# Substitutions in a nanobody against an acyltransferase

The target is acyl-[acyl-carrier-protein]--UDP-N-acetylglucosamine O-acyltransferase from Enterobacterales.

Target sequence: MIDPTATIHPSSVIEEGAIIGARVHIGPFCFIGANVEIGEGTVLKSHVVVNGHTRIGKDNQIYQFASIGEVNQDLKICR

Starting nanobody, numbered sequentially: EVQLLESGGGLVQPGGSLRLSCAASGRNFSIPAMGWFRQAPGKGREFVATITWDGGSTYYGDSVKGRFTISRDNSKNTAYLQMNSLRAEDTAVYYCAAMVRGLSGSPPGRVKIYWGQGTQVTVSS

A model of the two together, with the target as the first chain:
Amino acid sequence: MIDPTATIHPSSVIEEGAIIGARVHIGPFCFIGANVEIGEGTVLKSHVVVNGHTRIGKDNQIYQFASIGEVNQDLKICR
Amino acid sequence: EVQLLESGGGLVQPGGSLRLSCAASGRNFSIPAMGWFRQAPGKGREFVATITWDGGSTYYGDSVKGRFTISRDNSKNTAYLQMNSLRAEDTAVYYCAAMVRGLSGSPPGRVKIYWGQGTQVTVSS
């Protein structure tokens, strides 16, 4: 379910089942998994990946190269 | 681990053409999408083009629409970017990007973005 006020770059992949809140902005080449919820006002800049059963709250700024979700995340994500 | 092998950059005159290749190698993966970004000196990475796994959907940045064509050969896990009518403003390092889904692991199906090493494209008279 994608709120009609969300802006999603067409190069991004949103799997069926994802929940995208109002006024969310998703930049180029992002991936949003089927079990992800993104709270209103959150911005994904570019090439952000969100996997797993993950809920991102309201009004967050998620910067380029971020990989979010899963217990086994690569600890080098922020380098 | 997946590796991206890029080729095809170089120096070309305005109006010329180049074709970039990006091949993904590794085990137990699929690729939902591949694409290119580019980075000129002093700027962030700019979206250039993307193509989805099923080959059905292509998307282009406004500055390259109509001049660049992305395609892929799924049997080789390779994407191609045909760049025509090149201009000086197209000068940049071009980075292949791939959304890669691991087919094994716990949990399976995690997506990670892999990047190539970058390929210099220079358009100069």
């Amino acid at each position: 379910m994608i709120d009609p006020t969300a802006t999603i770059h067409p190069s991004s992949v949103i799997e069926e089942g994802a929940i995208i809140g109002a006024r969310v902005h998703i930049g180029p080449f992002c991936f949003i998994g089927a079990n992800v919820e993104i709270g209103e006002g959150t911005v994904l800049k570019s090439h952000v990946v969100v996997n797993g059963h993950t809920r991102i709250g309201k009004d967050n700024q998620i910067y380029q190269f971020a990989s979010i979700g899963e217990v086994n995340q690569d600890l080098k994500i922020c380098r | 681990e997946v590796q991206l092998l890029e080729s095809g950059g170089g120096l070309v005159q305005p109006g010329g053409s180049l074709r970039l290749s990006c091949a993904a190698s590794g085990r137990n993966f699929s690729i939902p999408a591949m694409g290119w970004f580019r980075q000129a000196p002093g700027k962030g990475r700019e979206f250039v083009a993307t193509i989805t796994w099923d080959g059905g959907s292509t998307y282009y940045g406004d500055s390259v629409k109509g001049r660049f064509t992305i395609s892929r050969d799924n049997s080789k896990n390779t994407a191609y970017l045909q760049m025509n009518s090149l201009r000086a403003e197209d000068t940049a390092v071009y980075y292949c990007a791939a959304m890669v889904r691991g087919l094994s692991g716990s949990p399976p199906g995690r997506v990670k973005i892999y990047w190539g090493q970058g390929t210099q494209v220079t358009v100069s008279s």

Every structure and outcome here is a computed prediction, with no experiment to confirm it.

## Pro32Ile and Lys112Arg

Is binding enhanced by Pro32Ile with Lys112Arg? Yes, predicted binding improves, and this candidate becomes the incumbent, the design on which further substitutions are made. In CDR1, Ile32 reaches target Val13, a hydrophobic contact that proline lacks. Position 112 in CDR3 has no lasting contact before or after, so isoleucine is the likelier contributor, though neither substitution is tested alone.

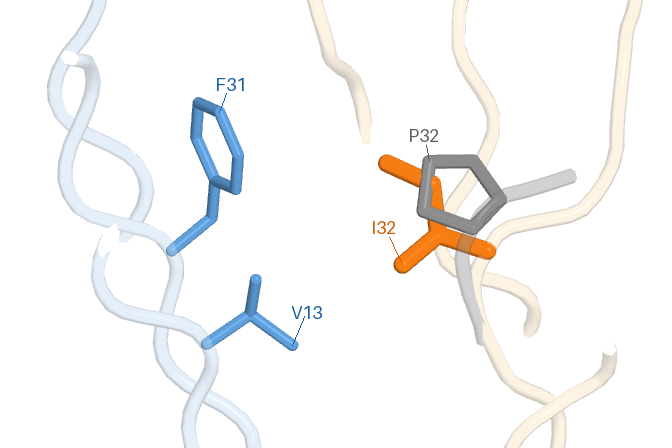
Pro32Ile near target Val13 and Phe31, with the old side chain gray, the new one orange and target residues blue. Throughout, dashed lines are the polar contacts of just the one model drawn; the text counts only contacts that most of the models share.

## Gly35Tyr and Tyr59Met

True or false: Gly35Tyr with Tyr59Met strengthens binding? False; predicted binding gets far weaker, and the nanobody cannot be placed reliably. In the incumbent, Gly35 grazes target Phe29, while Tyr59 in CDR2 rests on target Pro10 and Ser11. A tyrosine ring may not fit where glycine sits.

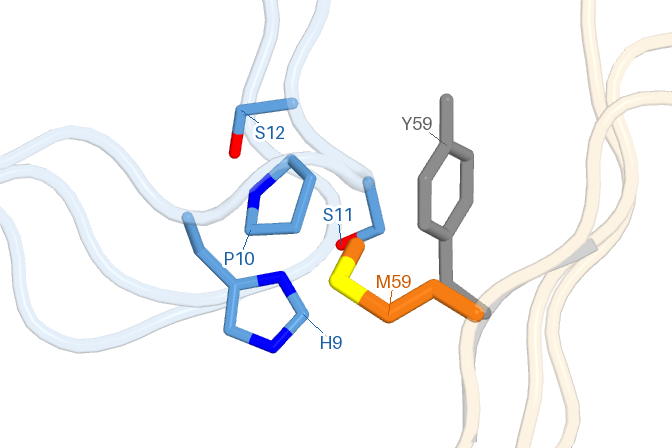
Tyr59Met laid onto the incumbent's pose, near target Pro10 and Ser11.

## Thr50Asp, Tyr59Phe, Arg110His and Ile113Tyr

Can you tell how binding shifts, if at all, with Thr50Asp, Tyr59Phe, Arg110His and Ile113Tyr? The prediction shifts sharply downward. Asp50 hydrogen-bonds to target His47, and Tyr113 to the backbone of target Phe29, but binder Ile32 and Phe37 lose target Val13 and Phe29, respectively. The new polar contacts apparently cannot repay the disturbed packing.

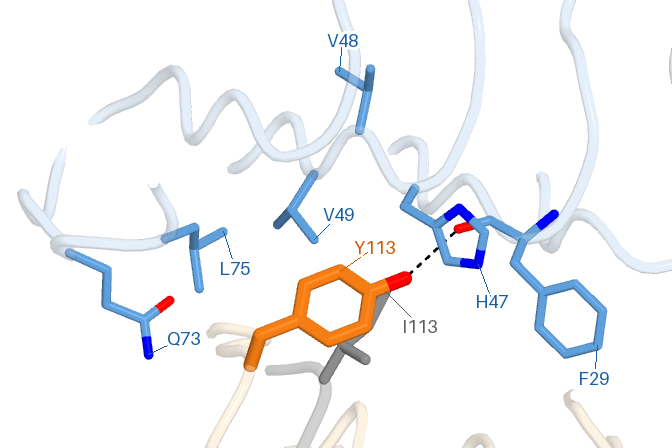
Ile113Tyr beside target Phe29, His47 and Val49.

## Thr50Leu

Will the target be bound less tightly after Thr50Leu? Yes, far less tightly in the model. Both side chains touch target Ser11 and Phe29 from CDR2, and the only contact lost is between binder Arg110 and target Asn51. That hardly explains the drop; threonine's small size or hydroxyl may matter.

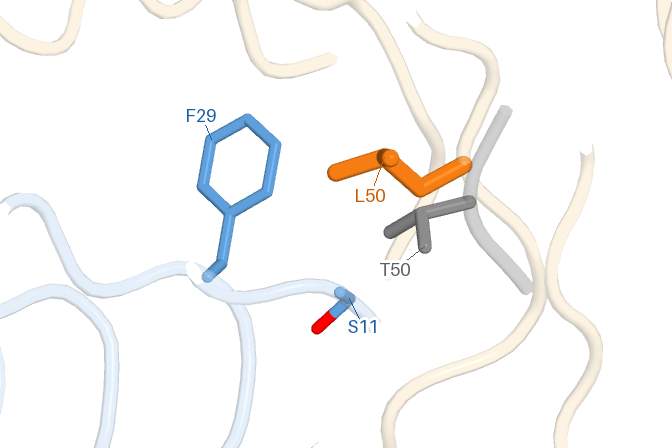
Thr50Leu beside target Ser11 and Phe29.

## Thr50Trp, Ala98Tyr, Pro107Val and Ile113Ala

Do Thr50Trp, Ala98Tyr, Pro107Val and Ile113Ala enhance binding? No, computed binding is greatly diminished. Trp50 adds a hydrogen bond to the backbone of target Ser11, but Ala113 gives up isoleucine's contacts with target His47 and Val49. Framework contacts with target Phe65 and Pro28 also disappear, so the damage is probably spread out.

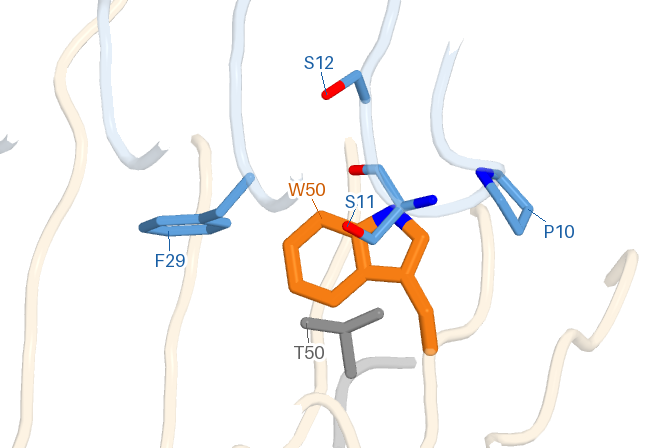
Thr50Trp beside target Ser11 and Phe29.

## Arg101Ser and Arg110Gly

True or false: Arg101Ser with Arg110Gly tightens binding? False; binding is predicted to be much weaker, with no dependable arrangement of the complex. In the incumbent's CDR3, Arg101 forms a salt bridge with target Glu15, and Arg110 leans on target Asn51. Removing the charge pair is a plausible cause, though glycine may also loosen the loop.

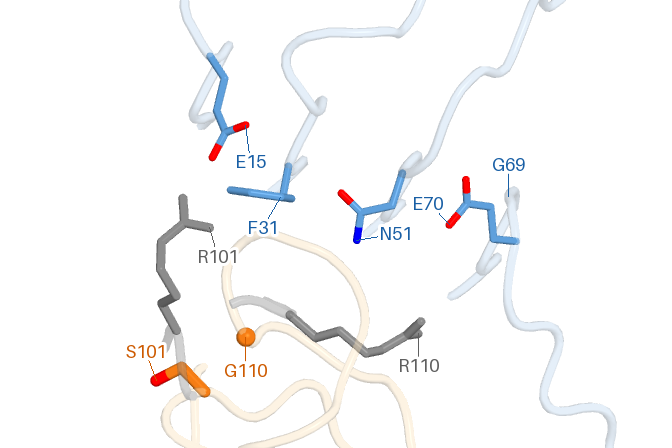
Arg101Ser and Arg110Gly with target Glu15, Asn51 and Glu70.

## Ile32Trp and Ala33Val

How does binding shift, if at all, with Ile32Trp and Ala33Val? It shifts far downward in the model, leaving the binding geometry uncertain. The incumbent's Ile32 and Ala33 already meet target Val13 and Phe29, so enlarging both may overcrowd CDR1.

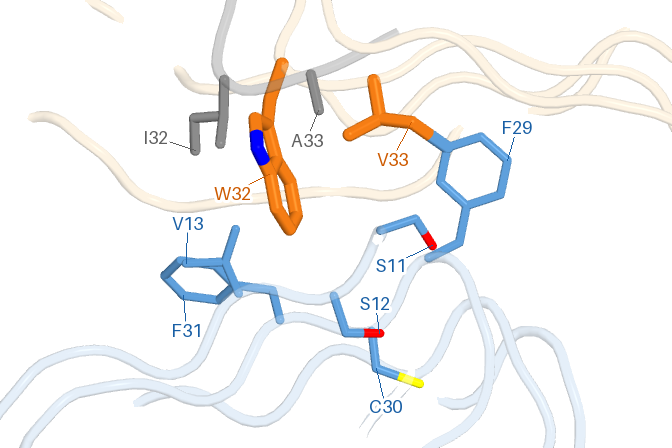
Ile32Trp and Ala33Val near target Val13 and Phe29.

## Gly35Asp, Thr50Ile, Ala97Leu and Arg110Ile

Will the target be held less tightly after Gly35Asp, Thr50Ile, Ala97Leu and Arg110Ile? Yes, the predicted hold is far weaker. Asp35 hydrogen-bonds to target His47, while position 97 trades target Phe29 for Phe65. The nanobody moves, and its framework loses contacts with target His9, Ser11 and Phe29. Extra bulk around that phenylalanine may displace it.

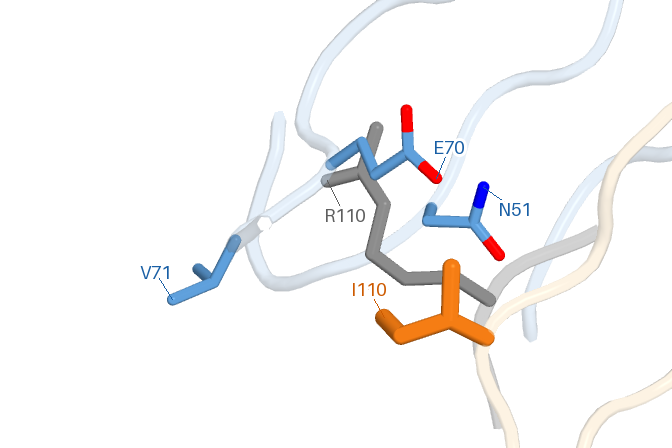
Arg110Ile near target Asn51 and Glu70, with the incumbent laid onto the new pose.

## Ala98Leu, Arg110Val, Val111Leu and Ile113Trp

Is binding enhanced by Ala98Leu, Arg110Val, Val111Leu and Ile113Trp? No, expected binding falls steeply, and no trustworthy pose emerges. The incumbent's Val111 and Ile113 together cover target Phe29, Phe31, His47 and Val49. Larger side chains may spoil that fit despite being hydrophobic.

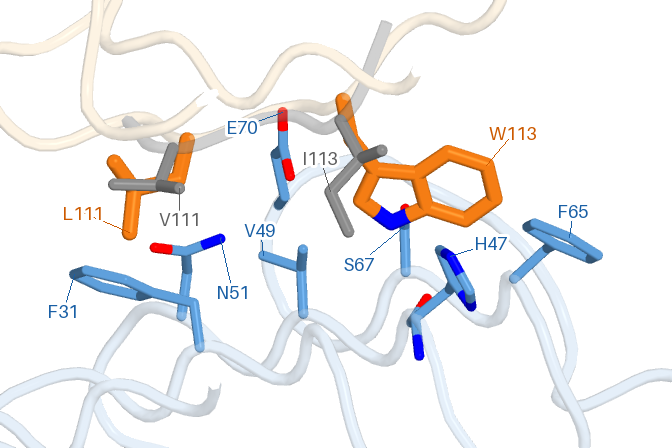
Ile113Trp and Val111Leu near target Phe31, His47 and Val49.

## Met99Leu

True or false: Met99Leu strengthens binding? False; modelled binding gets weaker. Met99 in CDR3 spans target Val13, Phe29, Cys30 and Phe31, whereas leucine keeps only the phenylalanines. Methionine's longer, flexible chain seems to reach where a branched one cannot.

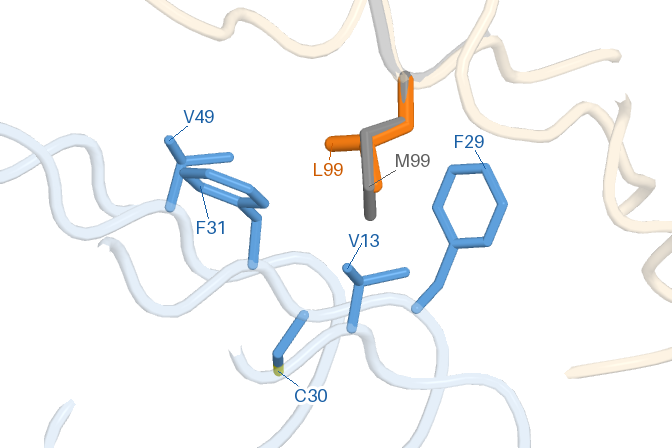
Met99Leu with target Val13, Phe29, Cys30 and Phe31.

## Thr52Lys

Can you say how binding shifts, if at all, with Thr52Lys? Predicted binding shifts upward, and this candidate becomes the incumbent. Thr52 in CDR2 has no persistent partner, but lysine lies against target Ser11 and hydrogen-bonds to the backbone of target Pro10. Its length probably brings a donor within reach of that loop.

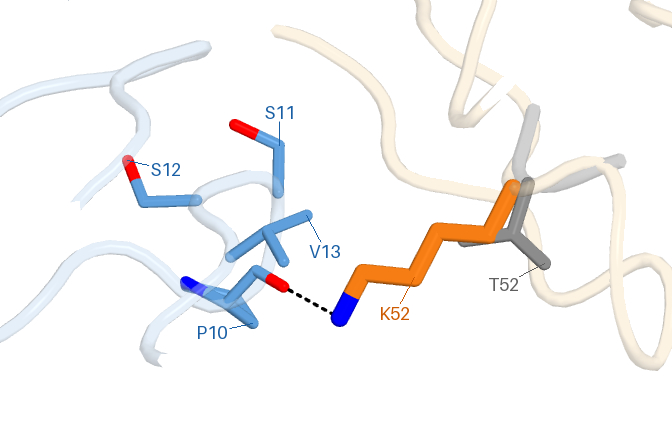
Thr52Lys beside target Pro10 and Ser11.

## Pro107Ala

Will the target be bound less tightly after Pro107Ala? No, about equally tightly by prediction, so the incumbent stays. Pro107 in CDR3 only brushes target Glu70, suggesting there is little to lose. Alanine makes no stable contact, and a new hydrogen bond from binder Lys52 to the backbone of target Ser12 brings no evident net gain.

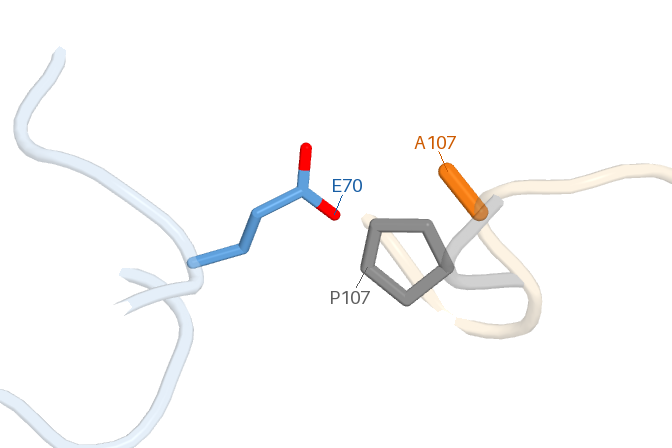
Pro107Ala near target Glu70.

## Tyr59Leu, Ala97Met, Arg110His and Ile113Trp

Do Tyr59Leu, Ala97Met, Arg110His and Ile113Trp enhance binding? No, computed binding is much diminished, and the nanobody's placement is unresolved. The incumbent's Ala97 and Ile113 both touch target Phe29, so crowding is plausible, though no single substitution can be blamed.

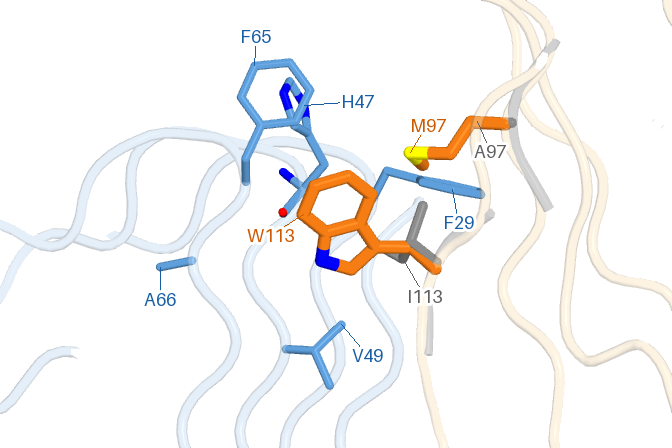
Ile113Trp and Ala97Met laid onto the incumbent's pose, near target Phe29, His47 and Phe65.

## Val111Phe

True or false: Val111Phe strengthens binding? False; predicted binding gets far weaker. Position 111 keeps target Phe31 and its backbone hydrogen bond to target Asn51, but loses target Val49. Binder Ile32 and Met99 also lose target Val13, suggesting that the ring pries neighboring contacts apart.

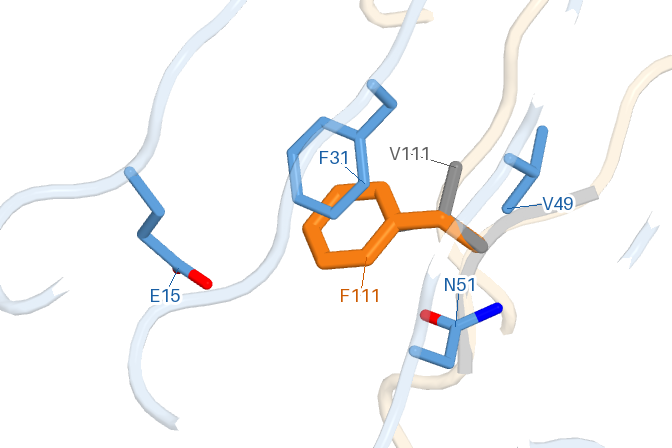
Val111Phe with target Phe31, Val49 and Asn51.

## Val111Ala

How does binding shift, if at all, with Val111Ala? The prediction hardly moves, and valine stays. Alanine also loses target Val49 while keeping Phe31 and Asn51, but the contacts with target Val13 survive, and binder Lys52 gains a hydrogen bond to the backbone of target Ser12. Bulk therefore looks like phenylalanine's problem.

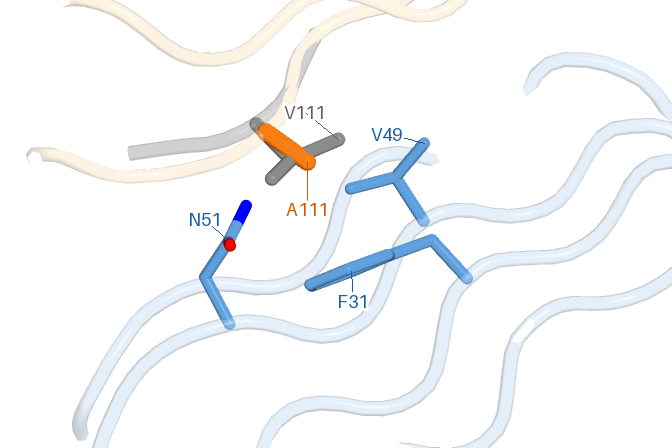
Val111Ala with target Phe31, Val49 and Asn51.

## Ala33Glu, Thr50Trp, Pro107Lys and Ile113Leu

Will binding be looser after Ala33Glu, Thr50Trp, Pro107Lys and Ile113Leu? Yes, far looser in the model, which finds no convincing placement. The incumbent's Ala33, Thr50 and Ile113 all border target Phe29, whose ring may tolerate neither a nearby charge nor added bulk.

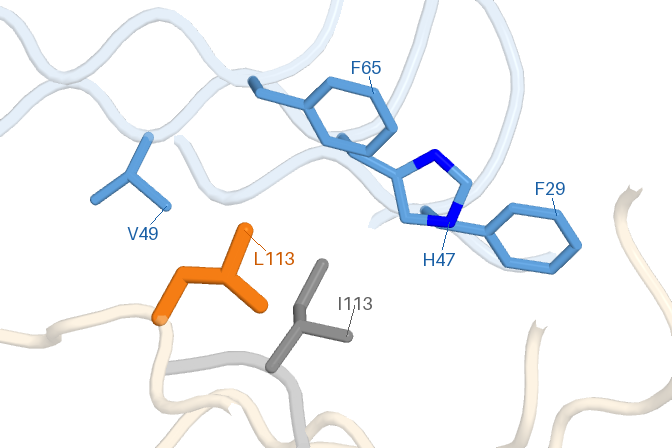
Ile113Leu near target Phe29, His47 and Val49.

## Ala98Phe and Arg101Phe

Is binding enhanced by Ala98Phe with Arg101Phe? No, predicted binding is greatly diminished. Position 98 still only skims target Phe29, Phe101 forfeits the salt bridge to target Glu15, and binder Ile32 leaves target Val13. The charge pair again seems valuable, although Arg101 is never changed alone.

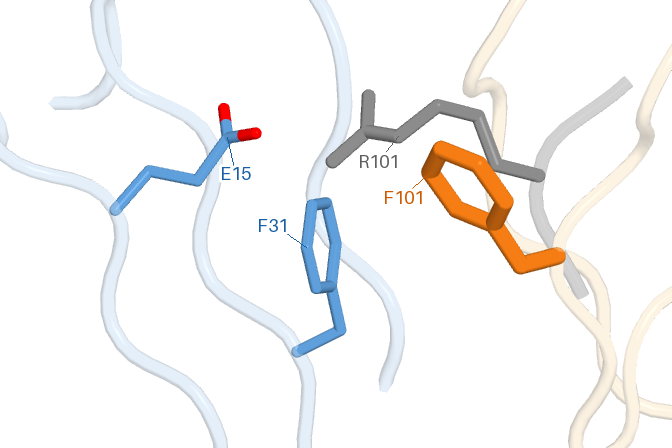
Arg101Phe near target Glu15 and Phe31.

## Gly55Ser, Tyr59Val, Gly102Leu and Arg110Pro

True or false: Gly55Ser, Tyr59Val, Gly102Leu and Arg110Pro strengthen binding? True, modelled binding improves, and all four enter the incumbent. Val59 preserves tyrosine's contacts with target Pro10 and Ser11, position 110 exchanges target Asn51 for Glu70, and positions 55 and 102 remain without regular partners. The contacts do not explain the gain; replacing glycines and adding proline might stiffen the loops.

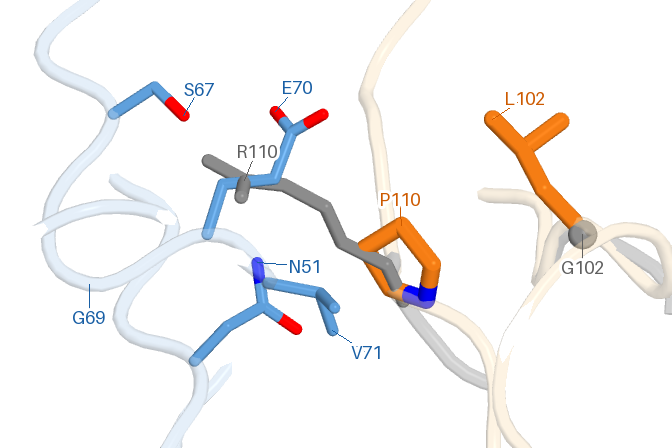
Arg110Pro and Gly102Leu with target Asn51 and Glu70.

## Ile32Phe and Thr50Leu

Can you tell how binding shifts, if at all, with Ile32Phe and Thr50Leu? The prediction shifts far downward. The nanobody moves, position 32 trades target Val13 for Ser11, and position 50 loses target Ser11 and Phe29. Binder Ala33 and Val111 also shed contacts. Thr50Leu is damaging alone, so phenylalanine's share is unclear.

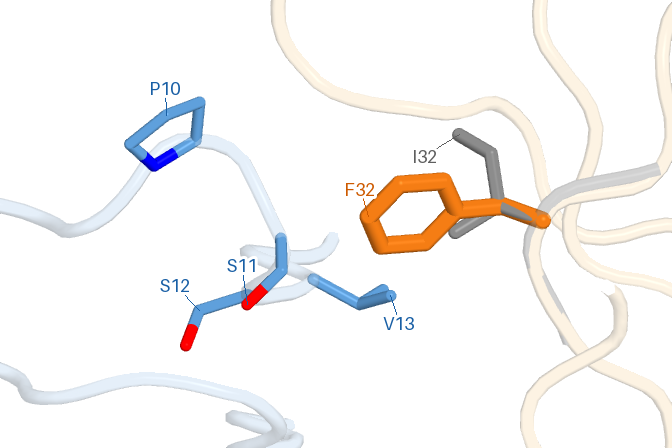
Ile32Phe near target Ser11 and Val13, with the incumbent laid onto the new pose.

## What the predictions favor

The best design carries Pro32Ile, Thr52Lys, Gly55Ser, Tyr59Val, Gly102Leu, Arg110Pro and Lys112Arg. It is predicted to bind far better than the start, with a confidently modelled interface.

Its sequence: EVQLLESGGGLVQPGGSLRLSCAASGRNFSIIAMGWFRQAPGKGREFVATIKWDSGSTVYGDSVKGRFTISRDNSKNTAYLQMNSLRAEDTAVYYCAAMVRLLSGSPPGPVRIYWGQGTQVTVSS

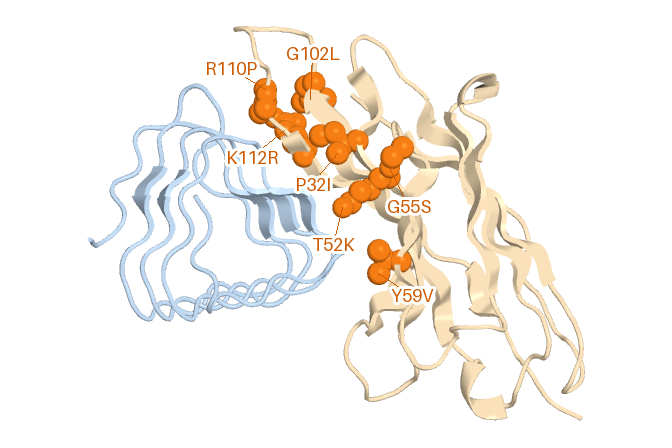
The final complex, target pale blue and binder pale orange, with side chains that differ from the start as orange spheres.

The predictions favor a close, largely hydrophobic fit around target Phe29: small Ala33, Thr50 and Ala97, aliphatic Ile113, and flexible Met99, which shares target Val13 with Ile32. Binder position 111 accepts valine or alanine. Framework Phe37, Arg45, Phe47 and Trp115 extend the interface, though no candidate varies them.

Around that center, the favored design uses long, positive side chains: Lys52 reaches the backbone of target Pro10, Arg101 pairs with target Glu15, and Arg112 now pairs with target Glu70. Only Lys52's benefit is isolated.

The predictions disfavor leucine at binder positions 50 and 99 and phenylalanine at 111. Less directly, they warn against removing Arg101 or crowding target Phe29, even when a new hydrogen bond comes with the change.